Researcher: The target is a thioesterase from Hyphomicrobiales: MSDDVHSSAPFTSKAVDIENSWIDYNGHLNMAYYLVMFEKAFDDFHYALGITEEYVKARKMTTYTGQTKIDYLREVHKGADLTAICQILNYDEKRLHTWQELRFKDGTVAATCETVTLHIDATGPKVTPFPPDILHNIETISESHLKLPRPEKAGQSIGIRSRADKPS

The starting minibinder is: MSEIDKEALRQARAVKKELEGRNDQEKKMVMLFAASAQKLFHENGGNLEGMSVVVSRAELPILDD

Where do they meet?

Modeller: The binder's two helices lie against a helical stretch of the target around Met31 to Glu39, and its strand pairs with the target's Gly66 to Tyr72. Every structure here is predicted, and the effect of each change is inferred from computation, not measurement.

Researcher: The first step is N23Q, in the loop between the binder's helices.

Modeller: Predicted affinity is lower. Asn23 rests against the target's Tyr64, whereas glutamine finds no lasting partner, and binder Val15 loses the target's Ala32 and Val36. The longer amide may fit this turn poorly.

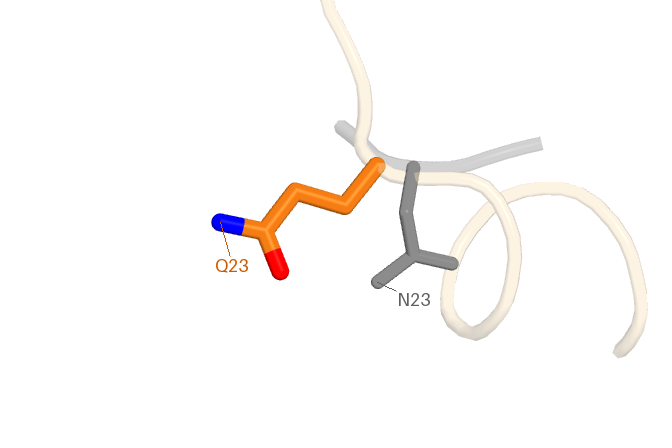
N23Q, with the old binder overlaid on the new pose, the old side chain gray and the new orange; target residues, blue in close-ups, are too distant to appear. Here and below, any dashes link polar atoms that lie close in one sampled model; the discussion ignores those that don't recur across predictions.

Researcher: What about E26K+F33M, both in the second helix?

Modeller: The pair is computed to be unfavorable. Lys26 replaces a like-charge encounter with the target's Glu39 by a salt bridge, and Met33 keeps phenylalanine's contacts with the target's Leu35, Thr68 and Ile70. A flexible chain may fill that space less well than a ring, but neither change is isolated.

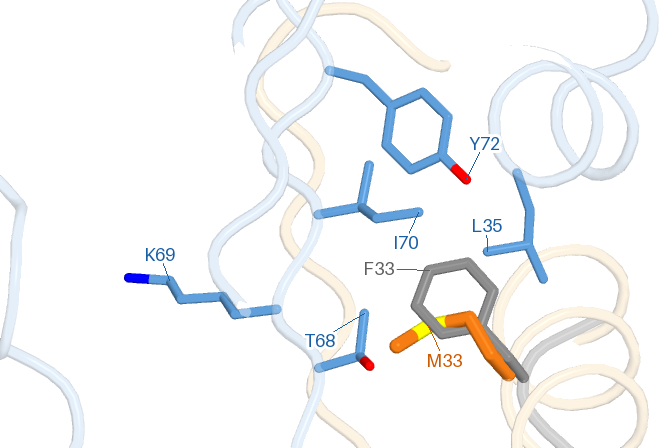
F33M beside target Leu35, Thr68 and Ile70.

Researcher: And A14Q+R22K+L48V?

Modeller: Predicted affinity is about the same. Position 14 still only grazes the target's Tyr33. Lys22 keeps arginine's salt bridge to target Asp43 but loses Glu39, while Val48, in the loop before the strand, trades target Tyr34 for Met31.

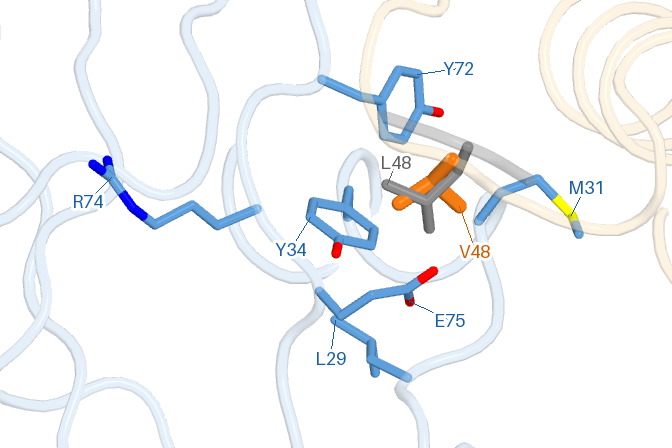
L48V among target Met31, Tyr34, Tyr72 and Glu75.

Researcher: What does Q25W do, early in the second helix?

Modeller: It is predicted to bind better and becomes the current lead. Tryptophan lies against the target's Tyr64, as glutamine does, and adds a hydrogen bond to the backbone of target Thr65. Its broad ring plausibly suits the aromatic neighbor.

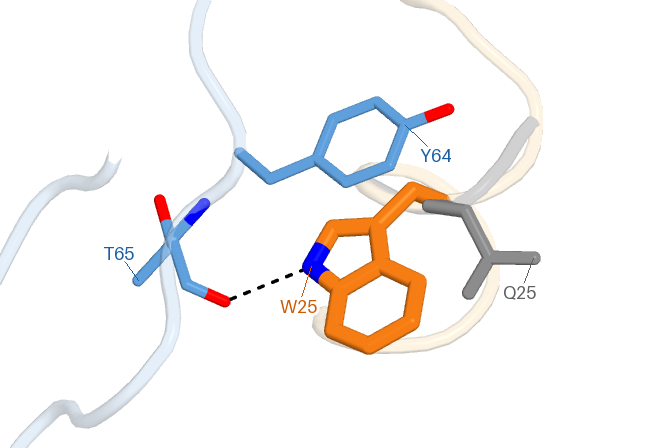
Q25W with target Tyr64 and Thr65.

Researcher: Next is Q38Y+S52T, in the second helix and the strand.

Modeller: This is expected to be a stronger binder, so both changes join the current lead. Thr52 keeps serine's hydrogen bond to the target's Asp71 and adds packing against that residue and Lys69. Tyr38 just brushes target Met31, where glutamine has no steady contact. Threonine's branching suits strands, though the credit cannot be divided.

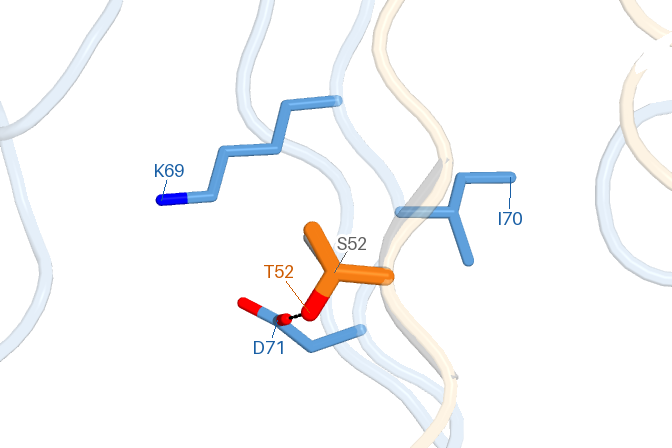
S52T next to target Lys69, Ile70 and Asp71.

Researcher: What happens on going back with W25Q?

Modeller: The reversal is computed to be roughly neutral, and Trp25 stays. Glutamine still touches the target's Tyr64 but loses the bond to Thr65, while binder Arg57 picks up target Tyr64 and Gly66. Tryptophan's advantage therefore seems to depend on context.

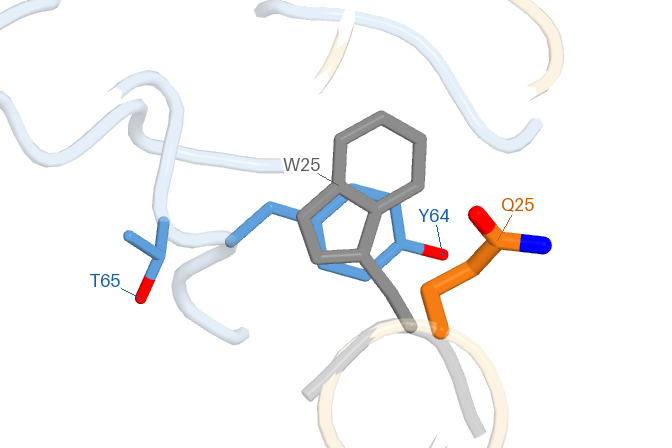
W25Q by target Tyr64 and Thr65.

Researcher: How about W25N+M29Q?

Modeller: That design is predicted to bind worse. Asn25 preserves tryptophan's contacts, and Gln29 exchanges methionine's packing on the target's Gln67 for a hydrogen bond to Thr68. Binder Glu26 also loses its packing on target Tyr64 and Thr65. Polar groups shed water to enter an interface, so the new bond may not repay the lost packing.

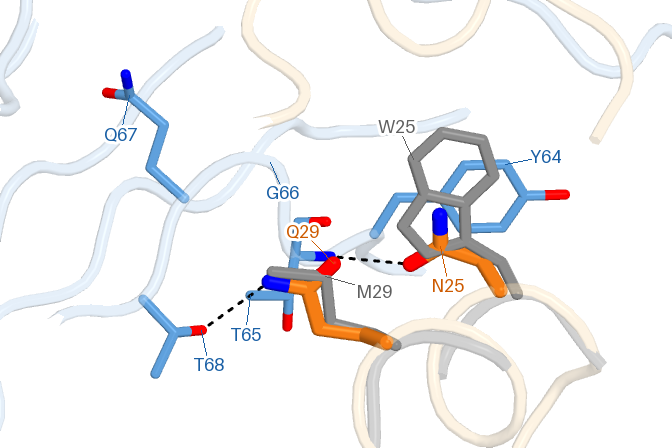
W25N and M29Q along target Tyr64 to Thr68.

Researcher: What comes of A14F+L48M+D64L?

Modeller: Predicted affinity falls. Phe14 settles on the target's Tyr33, Met48 adds Met31 and Arg74 to leucine's partners, and Leu64 in the tail reaches Val127. However, binder Asn23 loses its hydrogen bonds to target Thr62 and Thr63, which the extra packing may not offset.

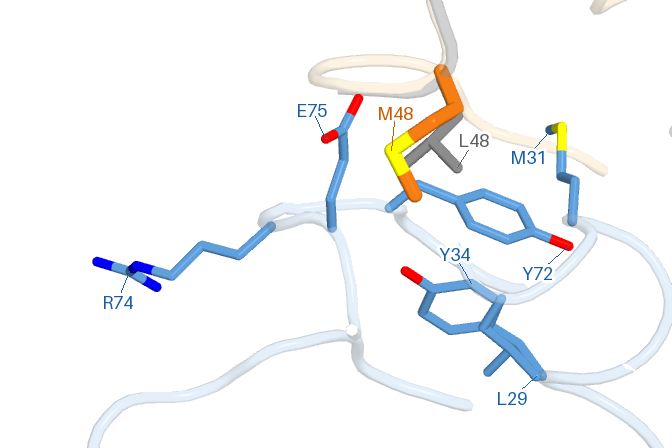
L48M amid target Met31, Tyr34, Tyr72, Arg74 and Glu75.

Researcher: And R22K+F33H?

Modeller: Predicted affinity is essentially unchanged, so the current lead stands. Lys22 retains the salt bridges to the target's Glu39 and Asp43. His33 keeps target Leu35 and Ile70 but loses Thr68, suggesting that a smaller flat ring can substitute here.

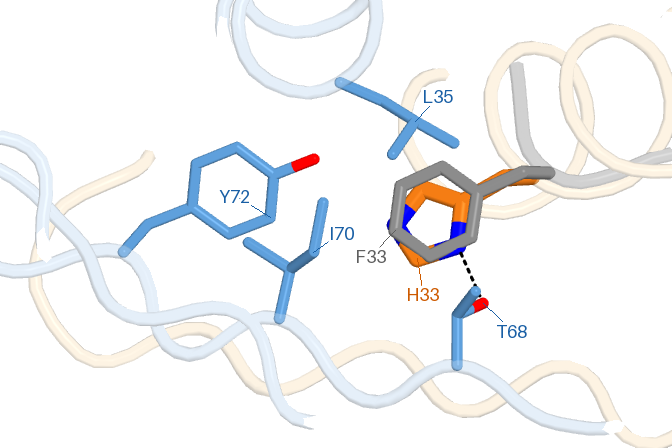
F33H near target Leu35, Thr68, Ile70 and Tyr72.

Researcher: The next step is A34L+L60I, in the second helix and the tail.

Modeller: A weaker binder is expected. Leu34 presses on the target's Ala32, which alanine only skims, and position 60 shifts from target Tyr64 to Gly66 and Leu118. Hydrogen bonds disappear from binder Gln11 to target Asn30, and from binder Asn23 to target Thr62 and Thr63, hinting at an altered fit.

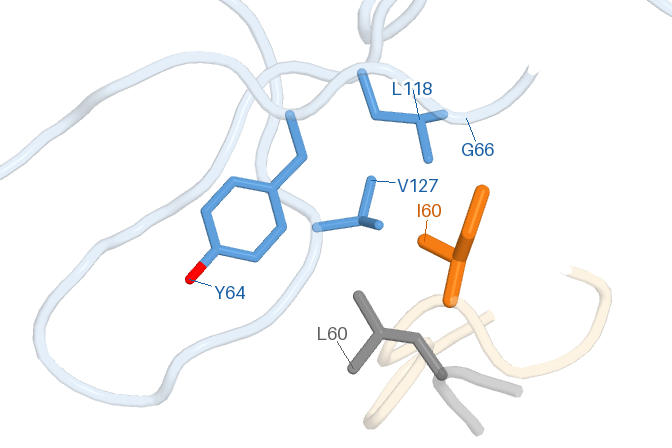
L60I with target Tyr64, Gly66, Leu118 and Val127.

Researcher: What about E18V+W25L+E26F, across both helices?

Modeller: Predicted affinity is far lower. Val18 keeps glutamate's packing but cannot hydrogen-bond to the target's Trp22. Leu25 and Phe26 both forfeit bonds to target Thr65, with Phe26 lying against Glu39 instead. Stripping these polar anchors together probably outweighs relief of the charge repulsion.

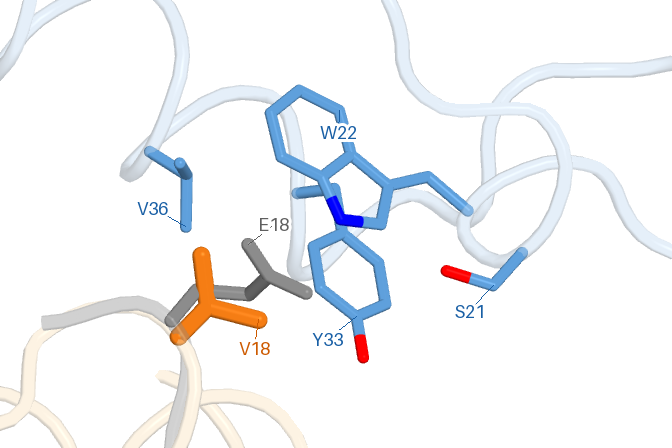
E18V facing target Trp22, Tyr33 and Val36.

Researcher: How does F41V+M51Y fare?

Modeller: It is computed to be strongly unfavorable. Val41, late in the second helix, still touches the target's Met31. Tyr51 maintains the strand's backbone pairing with target Tyr72 but loses methionine's packing against it. That loss and the smaller side chain at 41 could both loosen this nonpolar patch.

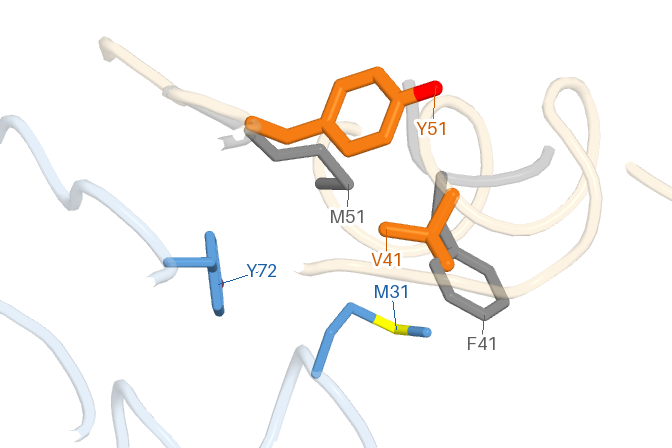
F41V and M51Y around target Met31 and Tyr72.

Researcher: And A34L alone?

Modeller: By itself it is predicted to bind worse. Leucine again meets the target's Ala32, while binder Glu18 loses its bond to target Trp22 and its contact with Tyr33. Binder Asn23 loses its bond to target Thr62 too. Extra bulk here seems to displace neighboring contacts.

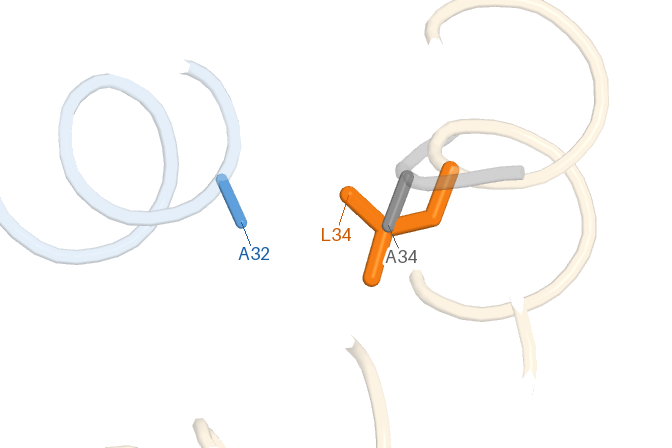
A34L opposite target Ala32.

Researcher: What of the loop changes N23L+E49M?

Modeller: This is expected to be a much weaker binder. Leu23 touches the target's Thr62 but gives up asparagine's hydrogen bonds and its contact with Tyr64. Met49 packs more widely, along target Tyr72 to Glu75, yet loses the bond to Glu75's backbone. These loops seem to need polar groups, though either change could dominate.

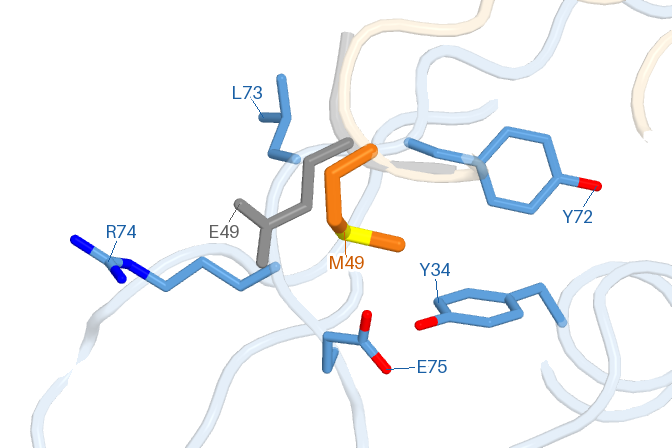
E49M alongside target Tyr72, Leu73, Arg74 and Glu75.

Researcher: And V15L+F33Y+F41I?

Modeller: Predicted affinity drops sharply. Leu15 keeps the target's Ala32 and Tyr33. Binder Tyr33 trades packing on target Thr68 for a hydrogen bond to Tyr72, and Ile41 touches Tyr72 as well as Met31. These contacts do not explain so large a fall, although position 41 again lacks a ring.

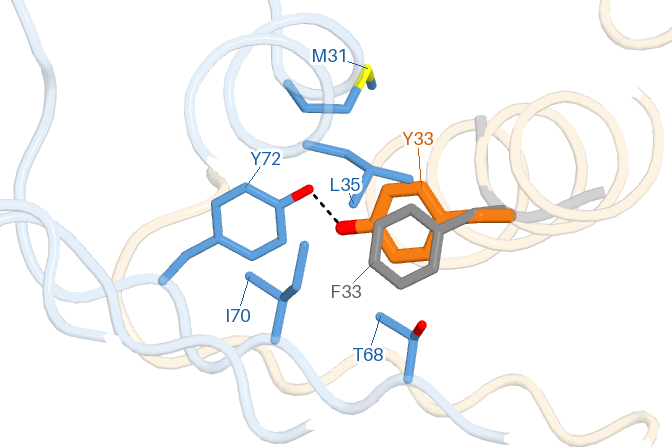
F33Y surrounded by target Leu35, Thr68, Ile70 and Tyr72.

Researcher: What does R22W+L40I+F41Y give?

Modeller: The combination is computed to be favorable and becomes the current lead. Binder Trp22 replaces arginine's salt bridges to the target's Glu39 and Asp43 with packing on Val36 and Glu39. Tyr41 keeps a ring on target Met31, and position 40 makes no steady contact either way. Binder Phe33 gains target Tyr72, while binder Asn23 loses its bond to Thr62. Better nonpolar coverage is a plausible cause, but no single change is isolated.

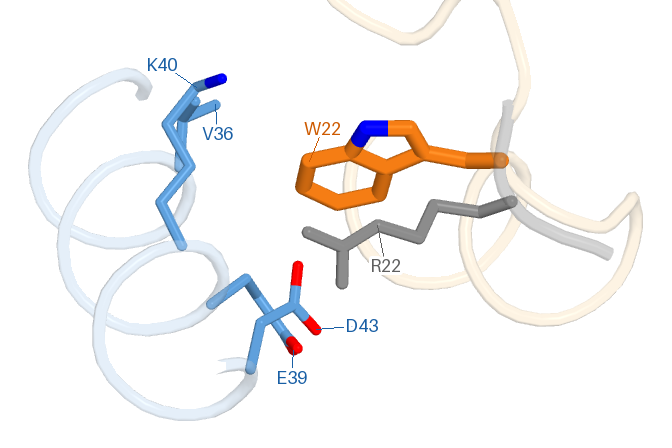
R22W over target Val36, Glu39, Lys40 and Asp43.

Researcher: Which design is best overall?

Modeller: That last one, carrying R22W+Q25W+Q38Y+L40I+F41Y+S52T. It is predicted to bind far better than the start, with a confidently modelled interface: MSEIDKEALRQARAVKKELEGWNDWEKKMVMLFAASAYKIYHENGGNLEGMTVVVSRAELPILDD

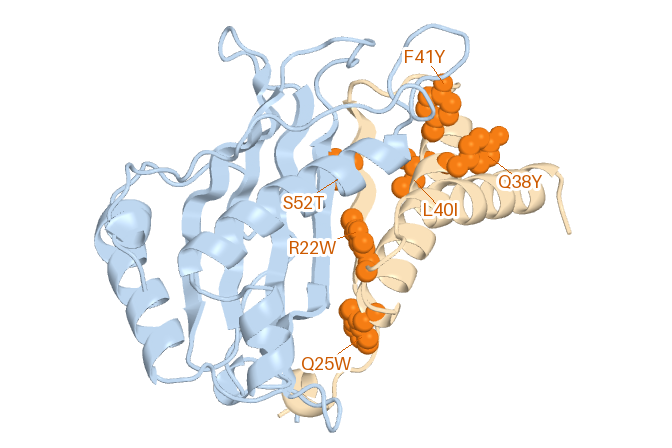
The final complex, with the target pale blue, the binder pale orange and side chains that differ from the start as orange spheres.

Researcher: So what does this target want from a binder?

Modeller: The predictions favor a strand, binder positions 50 to 57, paired with the target's Gly66 to Tyr72, with Met51 packed on that tyrosine and threonine at 52 bonding to target Asp71. Beside it, they favor Met29 along the target's strand, a ring such as phenylalanine at 33 over target Leu35 and Ile70, and an aromatic at 41 against target Met31. The best design also places tryptophan at 22 on target Val36 and at 25 on target Tyr64, though glutamine can serve at 25.

They favor keeping the binder's polar anchors too: Glu18 to target Trp22, Glu26 to target Thr65 despite the nearby Glu39, and Glu49 to the backbone of target Glu75. Asparagine remains preferred at 23, even though its contacts vary.

The clearest things to avoid are leucine's bulk at 34 and glutamine at 23, each computed to be unfavorable alone. Grouped changes also warn against valine or isoleucine at 41 and against replacing polar anchors with hydrophobic residues. A new salt bridge or wider packing does not by itself promise higher predicted affinity.